# Mutating an antibody Fv against a bacterial PqqD family protein

Target, a bacterial PqqD family protein: MFGKKSSNINYLELTPLTAKEFTYENGFVTILIPKFKNALFKSMIPKKKSPYIKIKLDELGSGVWIAIDGIKKVENIVTELSEQFGEKIHPAEERIIKYLTELYGHKFIGFKELQKA

Starting Fv: VH: DVQLQESGPSLVKPSQTLSLTCSVTGDSVENIILSWIRKFPGNRLEYMGYVYPNGITFYNPSLKSRISITRDTSKNQYYLDLNSVTTEDTATYYCANKNIYYWGQGTLVTVSA VL: DIVLTQSPATLSVTPGNSVSLSCRASQSISNYRHWYQQKSHESPRLLIKYGKRLESGIPSRFRGRGRGTRFRLSINSVETEDFGMYFCQQSLNQLFTFGGGTKLEIK

In silico complex, binder last:
């Protein structure tokens, strides 16, 4: 099924950057999504409750997230993660592009090349 | 290639704020995640924290009440402020990318009366 | 914090001989371990990432090995340009930590 990937975008040439706060412990990323964007509504959260919705990534998705530094292109991330995870991430290119596409669609990451008009 | 360069005063008096700038140049360098690291006399390295282009930060808990890392994305500049310094803050300060694969040249800051 | 303990603190070697530098972590850090070299008046230079991956431009005489809490950097046939400080580093947690360093010096 090839319907979702744009044939006009070479994802390997894109430079990703993260757009959300996160924690990273024991090899696992948890993305932190604010429950409210407005400071007035944020003050309405009970003090003992987290102001965030937390999304924990699996080990491979955590690896993808951590590899993002705003400098490396996707093709270099693929190489790096293939070395780190070996056969666990195979086929690496397809799986990494899928992870990045999902993160981009949820606005958890951006791509430098797509932000400039 | 990405190039990182630290700048700021080499001498700061105790109780003052240490303020440094990291300038980032090179192709496609907008919107990077920038880290600060320092090396003490005696060769101990300490990771200080990072800042995202959108202002999101992480700080080493040992520094959290004194440290501020900020940026000006229009200038590709990143800033370290460390408040209430003592002689124990004397170190060489480096900026680097998030995973610390690429380091600046470093700048020595001495805290002395 | 994850504590990394390097040994020895200083290692004297005659050029041409081989050495091995040790790093011990306070907990298992899997392959989230890296090695850096720092020569006098220079910035740290990445040598090895993820335990065994050689960084581009680093000579093949450098080799990372080990598992769990104990790992090593080997240098086969030390050259005069290799003298300096060596640091291990972990990236298992958001707070990166470093070993105390091993000074490699001419015997």
């Amino acid at each position: 099924m090839f319907g979702k990937k744009s044939s006009n975008i070479n994802y390997l040439e894109l430079t990703p950057l993260t757009a959300k706060e996160f924690t990273y412990e024991n090899g696992f990323v948890t993305i932190l999504i604010p429950k409210f964007k407005n400071a007035l509504f944020k003050s309405m959260i009970p003090k003992k409750k987290s102001p965030y919705i937390k999304i924990k990534l699996d080990e491979l998705g955590s690896g993808v997230w951590i590899a993002i530094d705003g400098i490396k292109k996707v093709e270099n991330i693929v190489t790096e993660l293939s070395e780190q995870f070996g056969e666990k991430i195979h086929p690496a290119e397809e799986r990494i592009i899928k992870y990045l596409t999902e993160l981009y669609g949820h606005k958890f990451i951006g791509f430098k090349e797509l932000q400039k008009a | 290639d990405v190039q990182l360069q630290e700048s700021g005063p080499s001498l700061v008096k105790p109780s003052q704020t240490l303020s440094l700038t990291c300038s980032v140049t090179g192709d496609s360098v907008e919107n990077i995640i920038l880290s600060w690291i320092r090396k003490f006399p005696g060769n101990r390295l300490e990771y200080m924290g990072y800042v995202y282009p959108n202002g999101i930060t992480f700080y080493n808990p040992s520094l959290k009440s004194r440290i501020s890392i900020t940026r000006d994305t229009s200038k590709n500049q990143y800033y370290l402020d460390l408040n209430s310094v003592t002689t124990e803050d004397t170190a060489t300060y480096y900026c680097a990318n998030k995973n610390i694969y690429y380091w600046g040249q470093g700048t020595l800051v001495t805290v002395s009366a | 914090d994850i504590v990394l303990t390097q040994s020895p603190a200083t290692l004297s070697v005659t050029p041409g001989n081989s050495v091995s530098l040790s790093c011990r972590a306070s907990q298992s850090i899997s392959n989230y371990r890296h090695w850096y070299q720092q020569k006098s008046h220079e910035s740290p230079r990445l040598l090895i990432k993820y335990g065994k991956r050689l960084e581009s431009g680093i000579p093949s005489r450098f080799r990372g090995r080990g598992r769990g809490t104990r790992f090593r950097l080997s240098i086969n046939s030390v050259e005069t340009e290799d003298f300096g400080m060596y640091f291990c580093q972990q990236s298992l947690n958001q707070l990166f930590t470093f070993g105390g360093g091993t000074k490699l010096e001419i015997k």

All structures and outcomes here are computed predictions, and none has been checked in the lab.

## L:S91G + L:L92F

H: and L: mark the antibody's heavy and light chains, each numbered sequentially, and unprefixed residues are the target's. In CDR-L3, L:S91 only grazes Y24, while L:L92 rests on N26 and makes a backbone hydrogen bond with G27.

This variant scores above the starting design and becomes the template for further mutations. The L:G91 backbone bonds to Y24, and L:F92 lies against both N26 and G27, pairing backbones with each. Glycine's flexibility and the broad ring may help the loop settle here, though their contributions can't be separated.

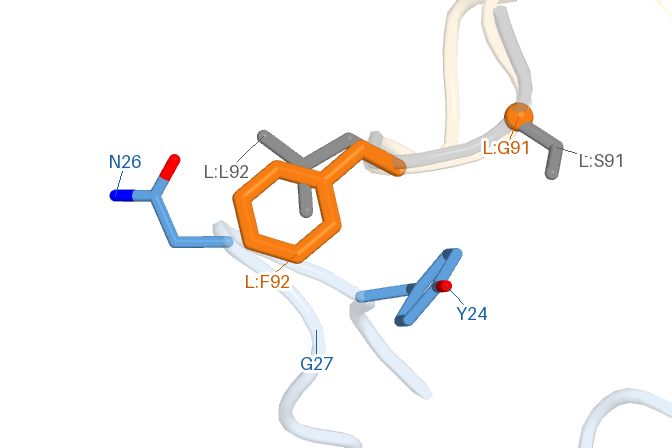
L:L92F and L:S91G beside Y24, N26 and G27, with old side chains gray, new ones orange and target residues blue. Each close-up shows one of several predicted models, with close polar atoms joined by dashes; the text counts only contacts that most of the models share.

## H:N31Y + H:Y52N + H:I56N + L:G91S

H:N31 touches L17, H:Y52 hydrogen-bonds to T18 and leans on F22, and H:I56 rests against K20 and E21. L:G91 has its backbone bond to Y24.

The result scores far below the template, and the complex has no reliable predicted arrangement. Two small polar residues in CDR-H2 may give up too much nonpolar surface, but any of the four mutations could contribute.

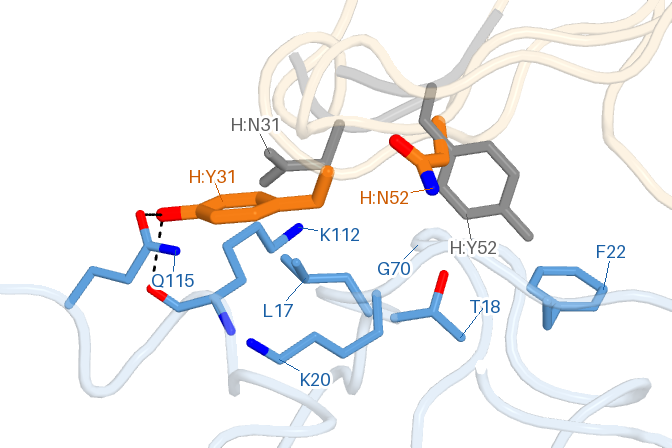
H:N31Y and H:Y52N with nearby target residues, including L17, T18, F22 and K112.

## H:N99F

H:N99, in CDR-H3, makes only glancing contact with I66, A67, D69 and K72.

Phenylalanine here scores below the template. The ring does press against I66, A67 and D69, and L:K49 and L:R53 gain salt bridges to E80, but neighboring H:K98 loses its hydrogen bond to the I66 backbone. A bulky nonpolar group probably suits this partly polar spot poorly, despite the added contact.

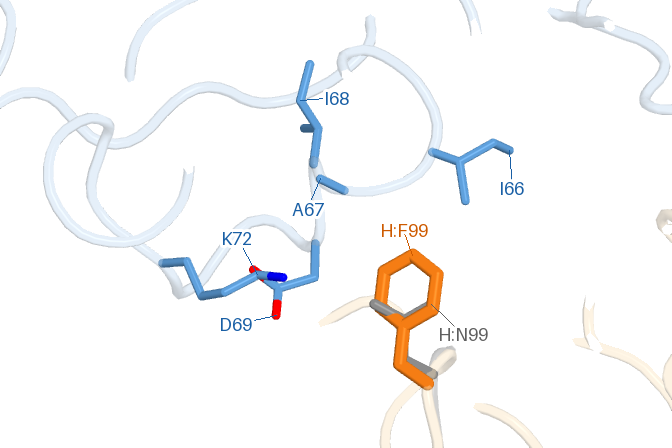
H:N99F beside I66, A67, I68, D69 and K72.

## H:E30T + L:N31D

H:E30 forms a salt bridge with K112, and L:N31 hydrogen-bonds to the backbone of Q84.

Together the mutations score far below the template, leaving the docking uncertain. Threonine cannot make the salt bridge. Aspartate lacks asparagine's hydrogen-bond donor and brings negative charge toward a helix that carries E80 and E83. Either change could be responsible.

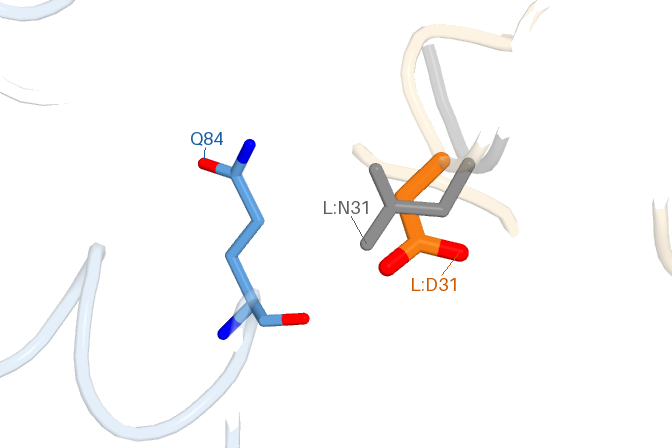
L:N31D near Q84, overlaid on the template's pose.

## H:E30W + L:N31S + L:Y50S + L:G91M

The old residues link H:E30 to K112, L:N31 to Q84 and L:G91 to Y24. L:Y50, in CDR-L2, hydrogen-bonds to E80 and lies across E80 and Q84.

This combination also scores far below the template, with no dependable placement on the target. The serines may be too short to hold the helix, while tryptophan removes a charge and methionine adds bulk where there was no side chain.

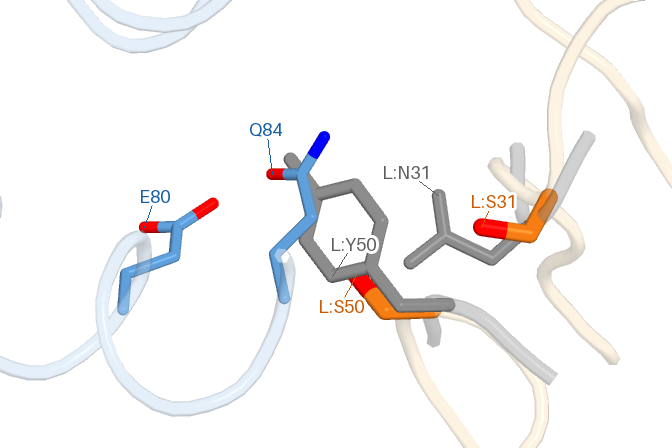
L:Y50S and L:N31S near E80 and Q84, overlaid on the template's pose.

## H:K98T + L:F92I

H:K98 hydrogen-bonds to the I66 backbone. L:F92 covers N26 and G27 and pairs with their backbones.

The pair scores well below the template, and no convincing complex emerges. Threonine lacks lysine's reach, and beta-branched isoleucine may fit the target's loop less well than a flat ring. Which matters more is unresolved.

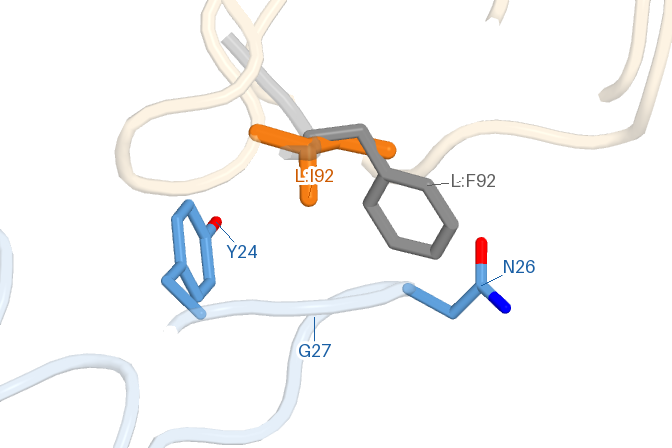
L:F92I near Y24, N26 and G27, overlaid on the template's pose.

## H:P53Y

H:P53, in CDR-H2, has no lasting contact with the target.

Tyrosine scores far below the template, and the binding geometry becomes uncertain. No direct contact of the proline explains this. It may shape the loop that presents H:Y52 and H:I56, or there may be no room for a large ring.

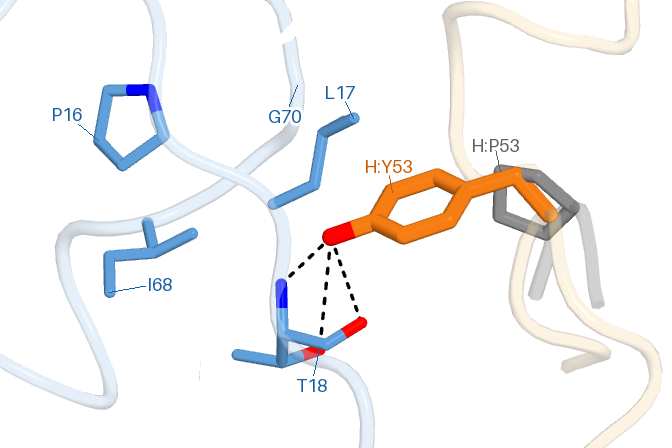
H:P53Y with P16, L17, T18, I68 and G70.

## H:I33L

H:I33, in CDR-H1, sits against D69.

Conservative as it looks, the swap scores far below the template and yields no trustworthy docking. Leucine has the same size and similar hydrophobicity but branches farther from the backbone, so shape probably matters here.

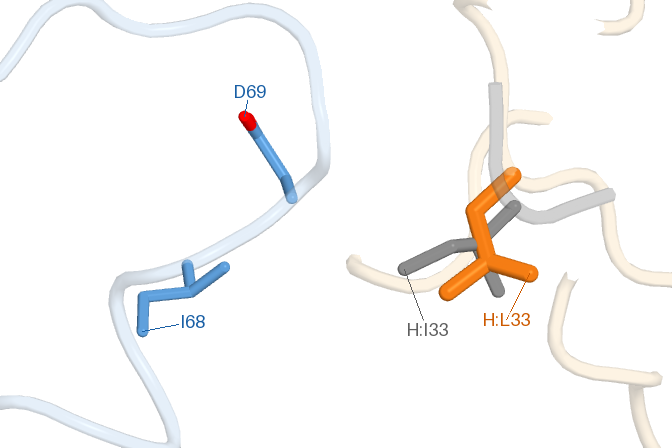
H:I33L near I68 and D69, overlaid on the template's pose.

## H:N31Y

H:N31, also in CDR-H1, contacts only L17.

On its own, this mutation scores above the template and is carried forward. The tyrosine keeps L17, reaches K112 and hydrogen-bonds to Q115. Elsewhere, H:Y101 gains a hydrogen bond to D69 and L:K49 a salt bridge to E80. The ring likely spans nonpolar surface that asparagine could not cover. Its earlier poor showing therefore probably came from the accompanying mutations.

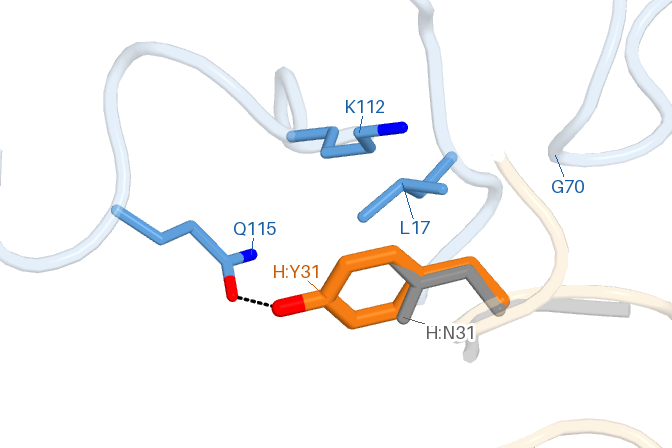
H:N31Y among L17, G70, K112 and Q115.

## H:N99F

In the updated template, H:N99 hydrogen-bonds to the I66 backbone.

This time phenylalanine scores far below the template, and the Fv cannot be placed with confidence. The ring cannot replace that side-chain bond, which may explain the larger penalty. Both backgrounds favor the small polar residue.

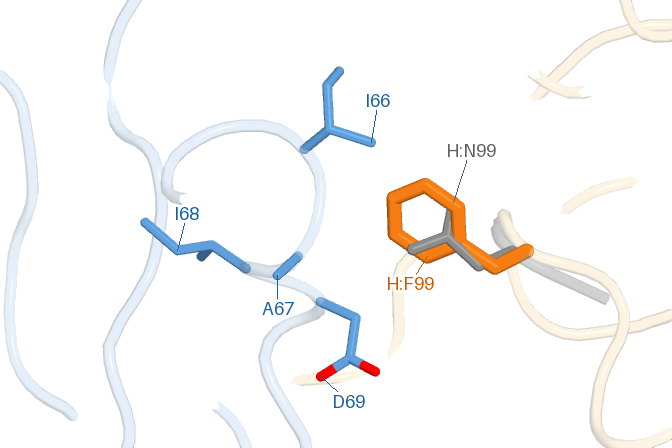
H:N99F near I66, A67, I68 and D69, overlaid on the template's pose.

## H:Y52N + L:G51A + L:G91S + L:F92Y

H:Y52 engages T18 and F22, while L:G51 makes no regular target contact. L:G91 and L:F92 hold Y24, N26 and G27.

The variant scores far below the template. H:N52 merely brushes T18 and loses F22, L:A51 stays out of contact, and the H:Y101 bond to D69 and L:K49 bridge to E80 disappear. CDR-L3 keeps its contacts, and L:Y92 adds a hydrogen bond to the N26 backbone. That makes the missing H:Y52 ring the likeliest cause, although it is not isolated.

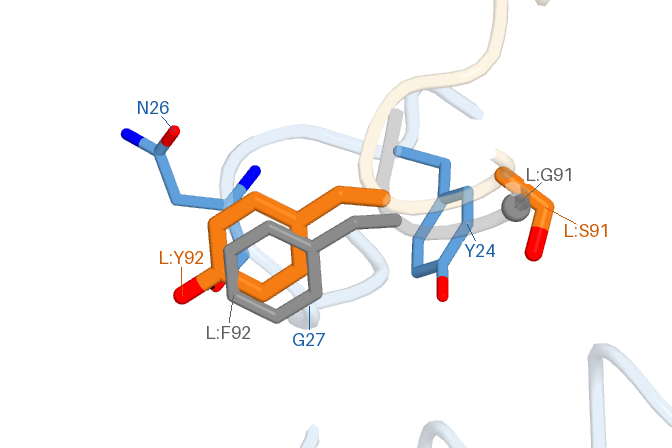
L:F92Y and L:G91S beside Y24, N26 and G27.

## H:Y102R

H:Y102, in CDR-H3, lies against I71.

With arginine, the design scores far below the template. The new side chain finds no stable partner on the target. I71 offers a hydrophobic surface, which presumably suits an aromatic ring better than a flexible, charged side chain.

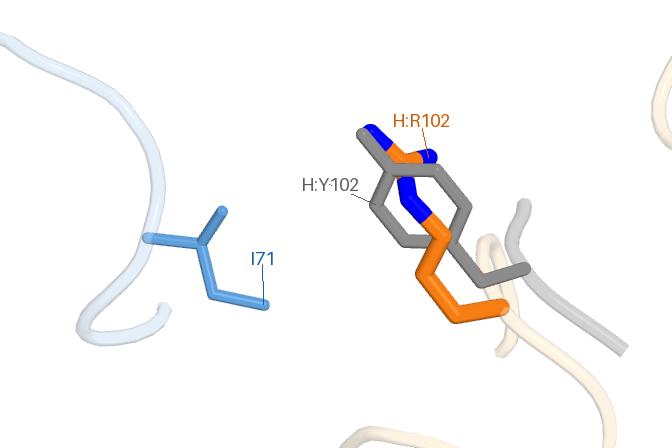
H:Y102R next to I71.

## L:N31L + L:R53N

L:N31 bonds to the Q84 backbone, and L:R53 rests against E83 and forms a salt bridge with it.

Changing both scores far below the template, with no reliable docking. Leucine's side chain cannot hydrogen-bond, and asparagine gives up arginine's charge. Every replacement of L:N31 so far has fared badly, which points toward that position, though always alongside other mutations.

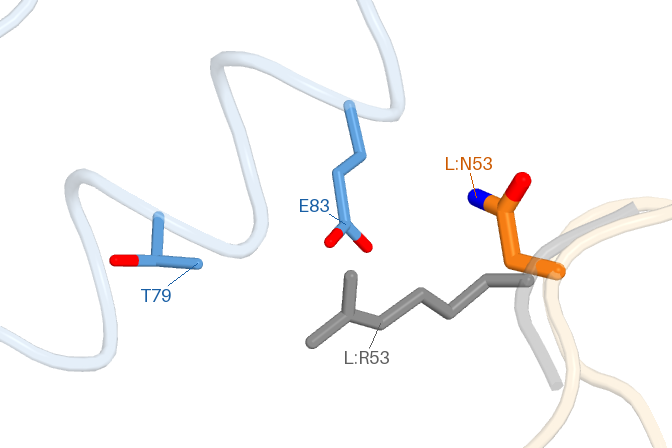
L:R53N near T79 and E83.

## H:I56M + H:F58Y + L:R53S + L:F92Y

H:I56 contacts K20 and E21, and H:F58 has no persistent target contact. L:R53 bridges to E83, and L:F92 covers N26 and G27.

This set scores above the template, and all four mutations are kept. H:M56 retains K20 and E21, H:Y58 remains off the target, and L:S53 hydrogen-bonds to E83. L:Y92 adds a bond to the N26 backbone, and L:N31 engages Q84 more fully, while H:K98 loses its bond to I66. The new polar contacts may account for the gain, but no single mutation can be credited. The E83 salt bridge appears dispensable in this setting.

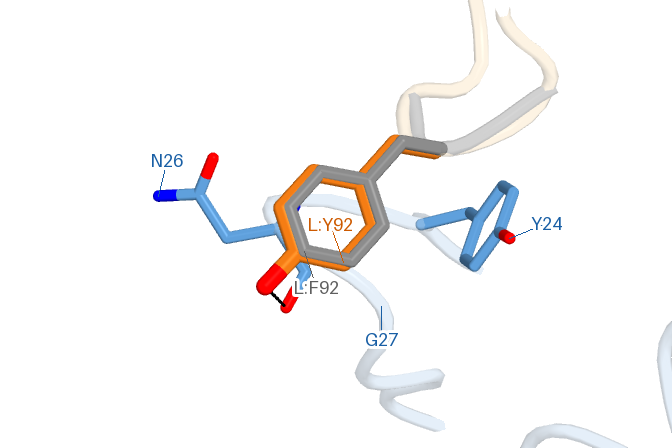
L:F92Y beside Y24, N26 and G27.

## H:N54W + H:N99L + L:N93S + L:Q94I

H:N54 just skims A19. The other three hydrogen-bond to target backbone: H:N99 at I66, L:N93 at N26, and L:Q94 at F22 and Y24.

The outcome is a score far below the template and an unresolved binding mode. Leucine and isoleucine remove side-chain hydrogen bonding, serine shortens the reach, and tryptophan adds bulk. The loss of several polar anchors at once is a plausible cause.

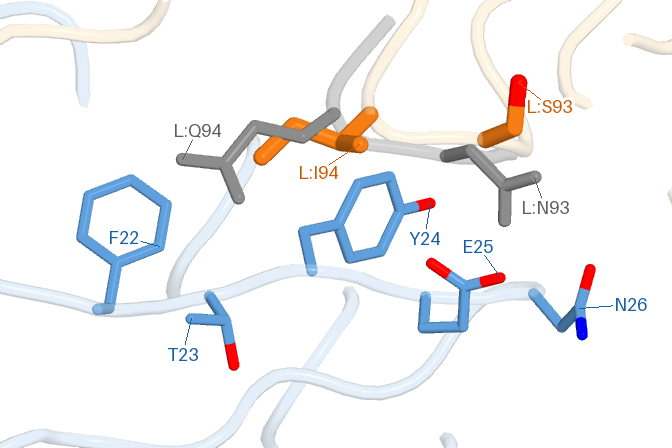
L:Q94I and L:N93S along F22, T23, Y24, E25 and N26.

## H:S28T + H:Y50F + H:K98F + L:Q94D

H:S28 hydrogen-bonds to K112, and L:Q94 to the backbone of F22 and Y24. H:Y50 lightly touches F22, as H:K98 does I66 and I68.

These mutations score far below the template. H:T28 and H:F50 fall out of contact, and L:D94 holds Y24 but loses F22. H:F98 settles against F22 and I66, and H:D27 gains a salt bridge to K112, yet H:Y31 loses G70, H:I33 loses D69 and H:M56 loses K20. The new ring may shift the heavy-chain loops, and aspartate cannot donate hydrogen bonds as glutamine does.

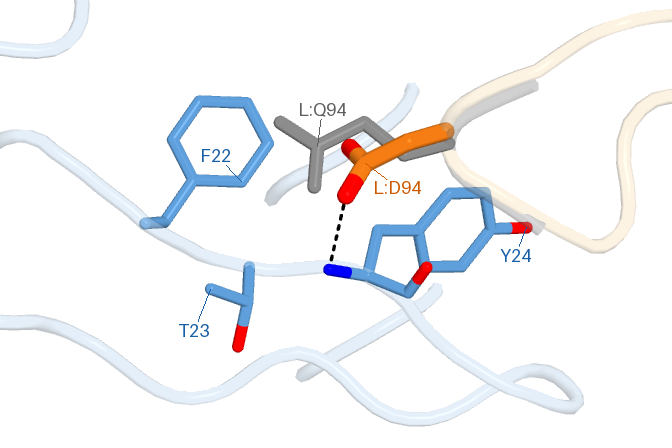
L:Q94D beside F22, T23 and Y24.

## H:Y31D + H:N99D + H:Y102H + L:Y32G

H:Y31 lies against L17, G70 and K112, and H:N99 bonds to the I66 backbone. H:Y102 covers I71, and L:Y32 hydrogen-bonds to Q84.

The variant scores far below the template, without a credible predicted complex. Three contacting tyrosines go at once, and two negative charges arrive in the region around D69. Lost surface and repulsion could both contribute.

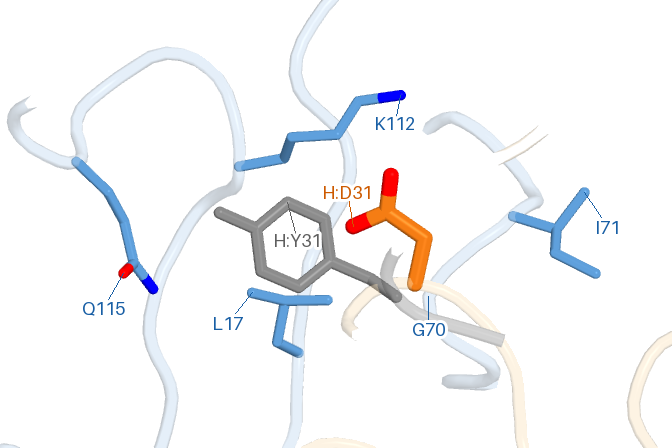
H:Y31D with L17, G70, I71, K112 and Q115, overlaid on the template's pose.

## The best design and what this target wants

The best design carries H:N31Y + H:I56M + H:F58Y + L:R53S + L:S91G + L:L92Y. It scores far above the starting Fv, and its interface is predicted with confidence.

Final Fv: VH: DVQLQESGPSLVKPSQTLSLTCSVTGDSVEYIILSWIRKFPGNRLEYMGYVYPNGMTYYNPSLKSRISITRDTSKNQYYLDLNSVTTEDTATYYCANKNIYYWGQGTLVTVSA VL: DIVLTQSPATLSVTPGNSVSLSCRASQSISNYRHWYQQKSHESPRLLIKYGKSLESGIPSRFRGRGRGTRFRLSINSVETEDFGMYFCQQGYNQLFTFGGGTKLEIK

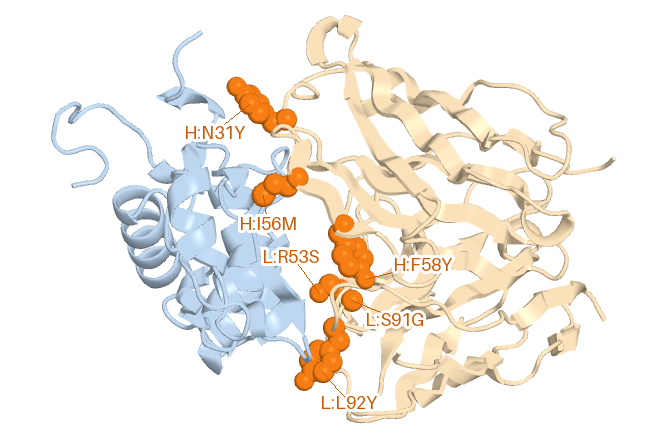
The final complex, with the target pale blue, the binder pale orange and side chains that differ from the start as orange spheres.

On the heavy chain, the predictions favor aromatic rings over the target's nonpolar patches: H:Y31 across L17, G70 and K112, H:Y102 on I71 and, less directly shown, H:Y52 on F22. They also favor isoleucine at H:33 against D69 and a small hydrogen-bond donor, H:N99, at the I66 backbone. H:S28 and H:E30 flank K112, H:Y101 bonds to D69, and isoleucine or methionine at H:56 covers K20 and E21.

On the light chain, they favor hydrogen bonding. L:G91, L:Y92, L:N93 and L:Q94 follow the target's backbone from F22 to G27, combining a flexible residue, a ring and two amides. L:N31, L:Y32, L:Y50 and L:S53 meet E80, E83 and Q84 with neutral polar groups. These preferences are less certain because the light-chain mutations all come in combinations.

The clearest changes to avoid are a bulky ring at H:99 or H:53, leucine at H:33 and arginine at H:102. Variants that remove amide donors or trade contacting tyrosines for small residues also score poorly, even when they gain contacts elsewhere.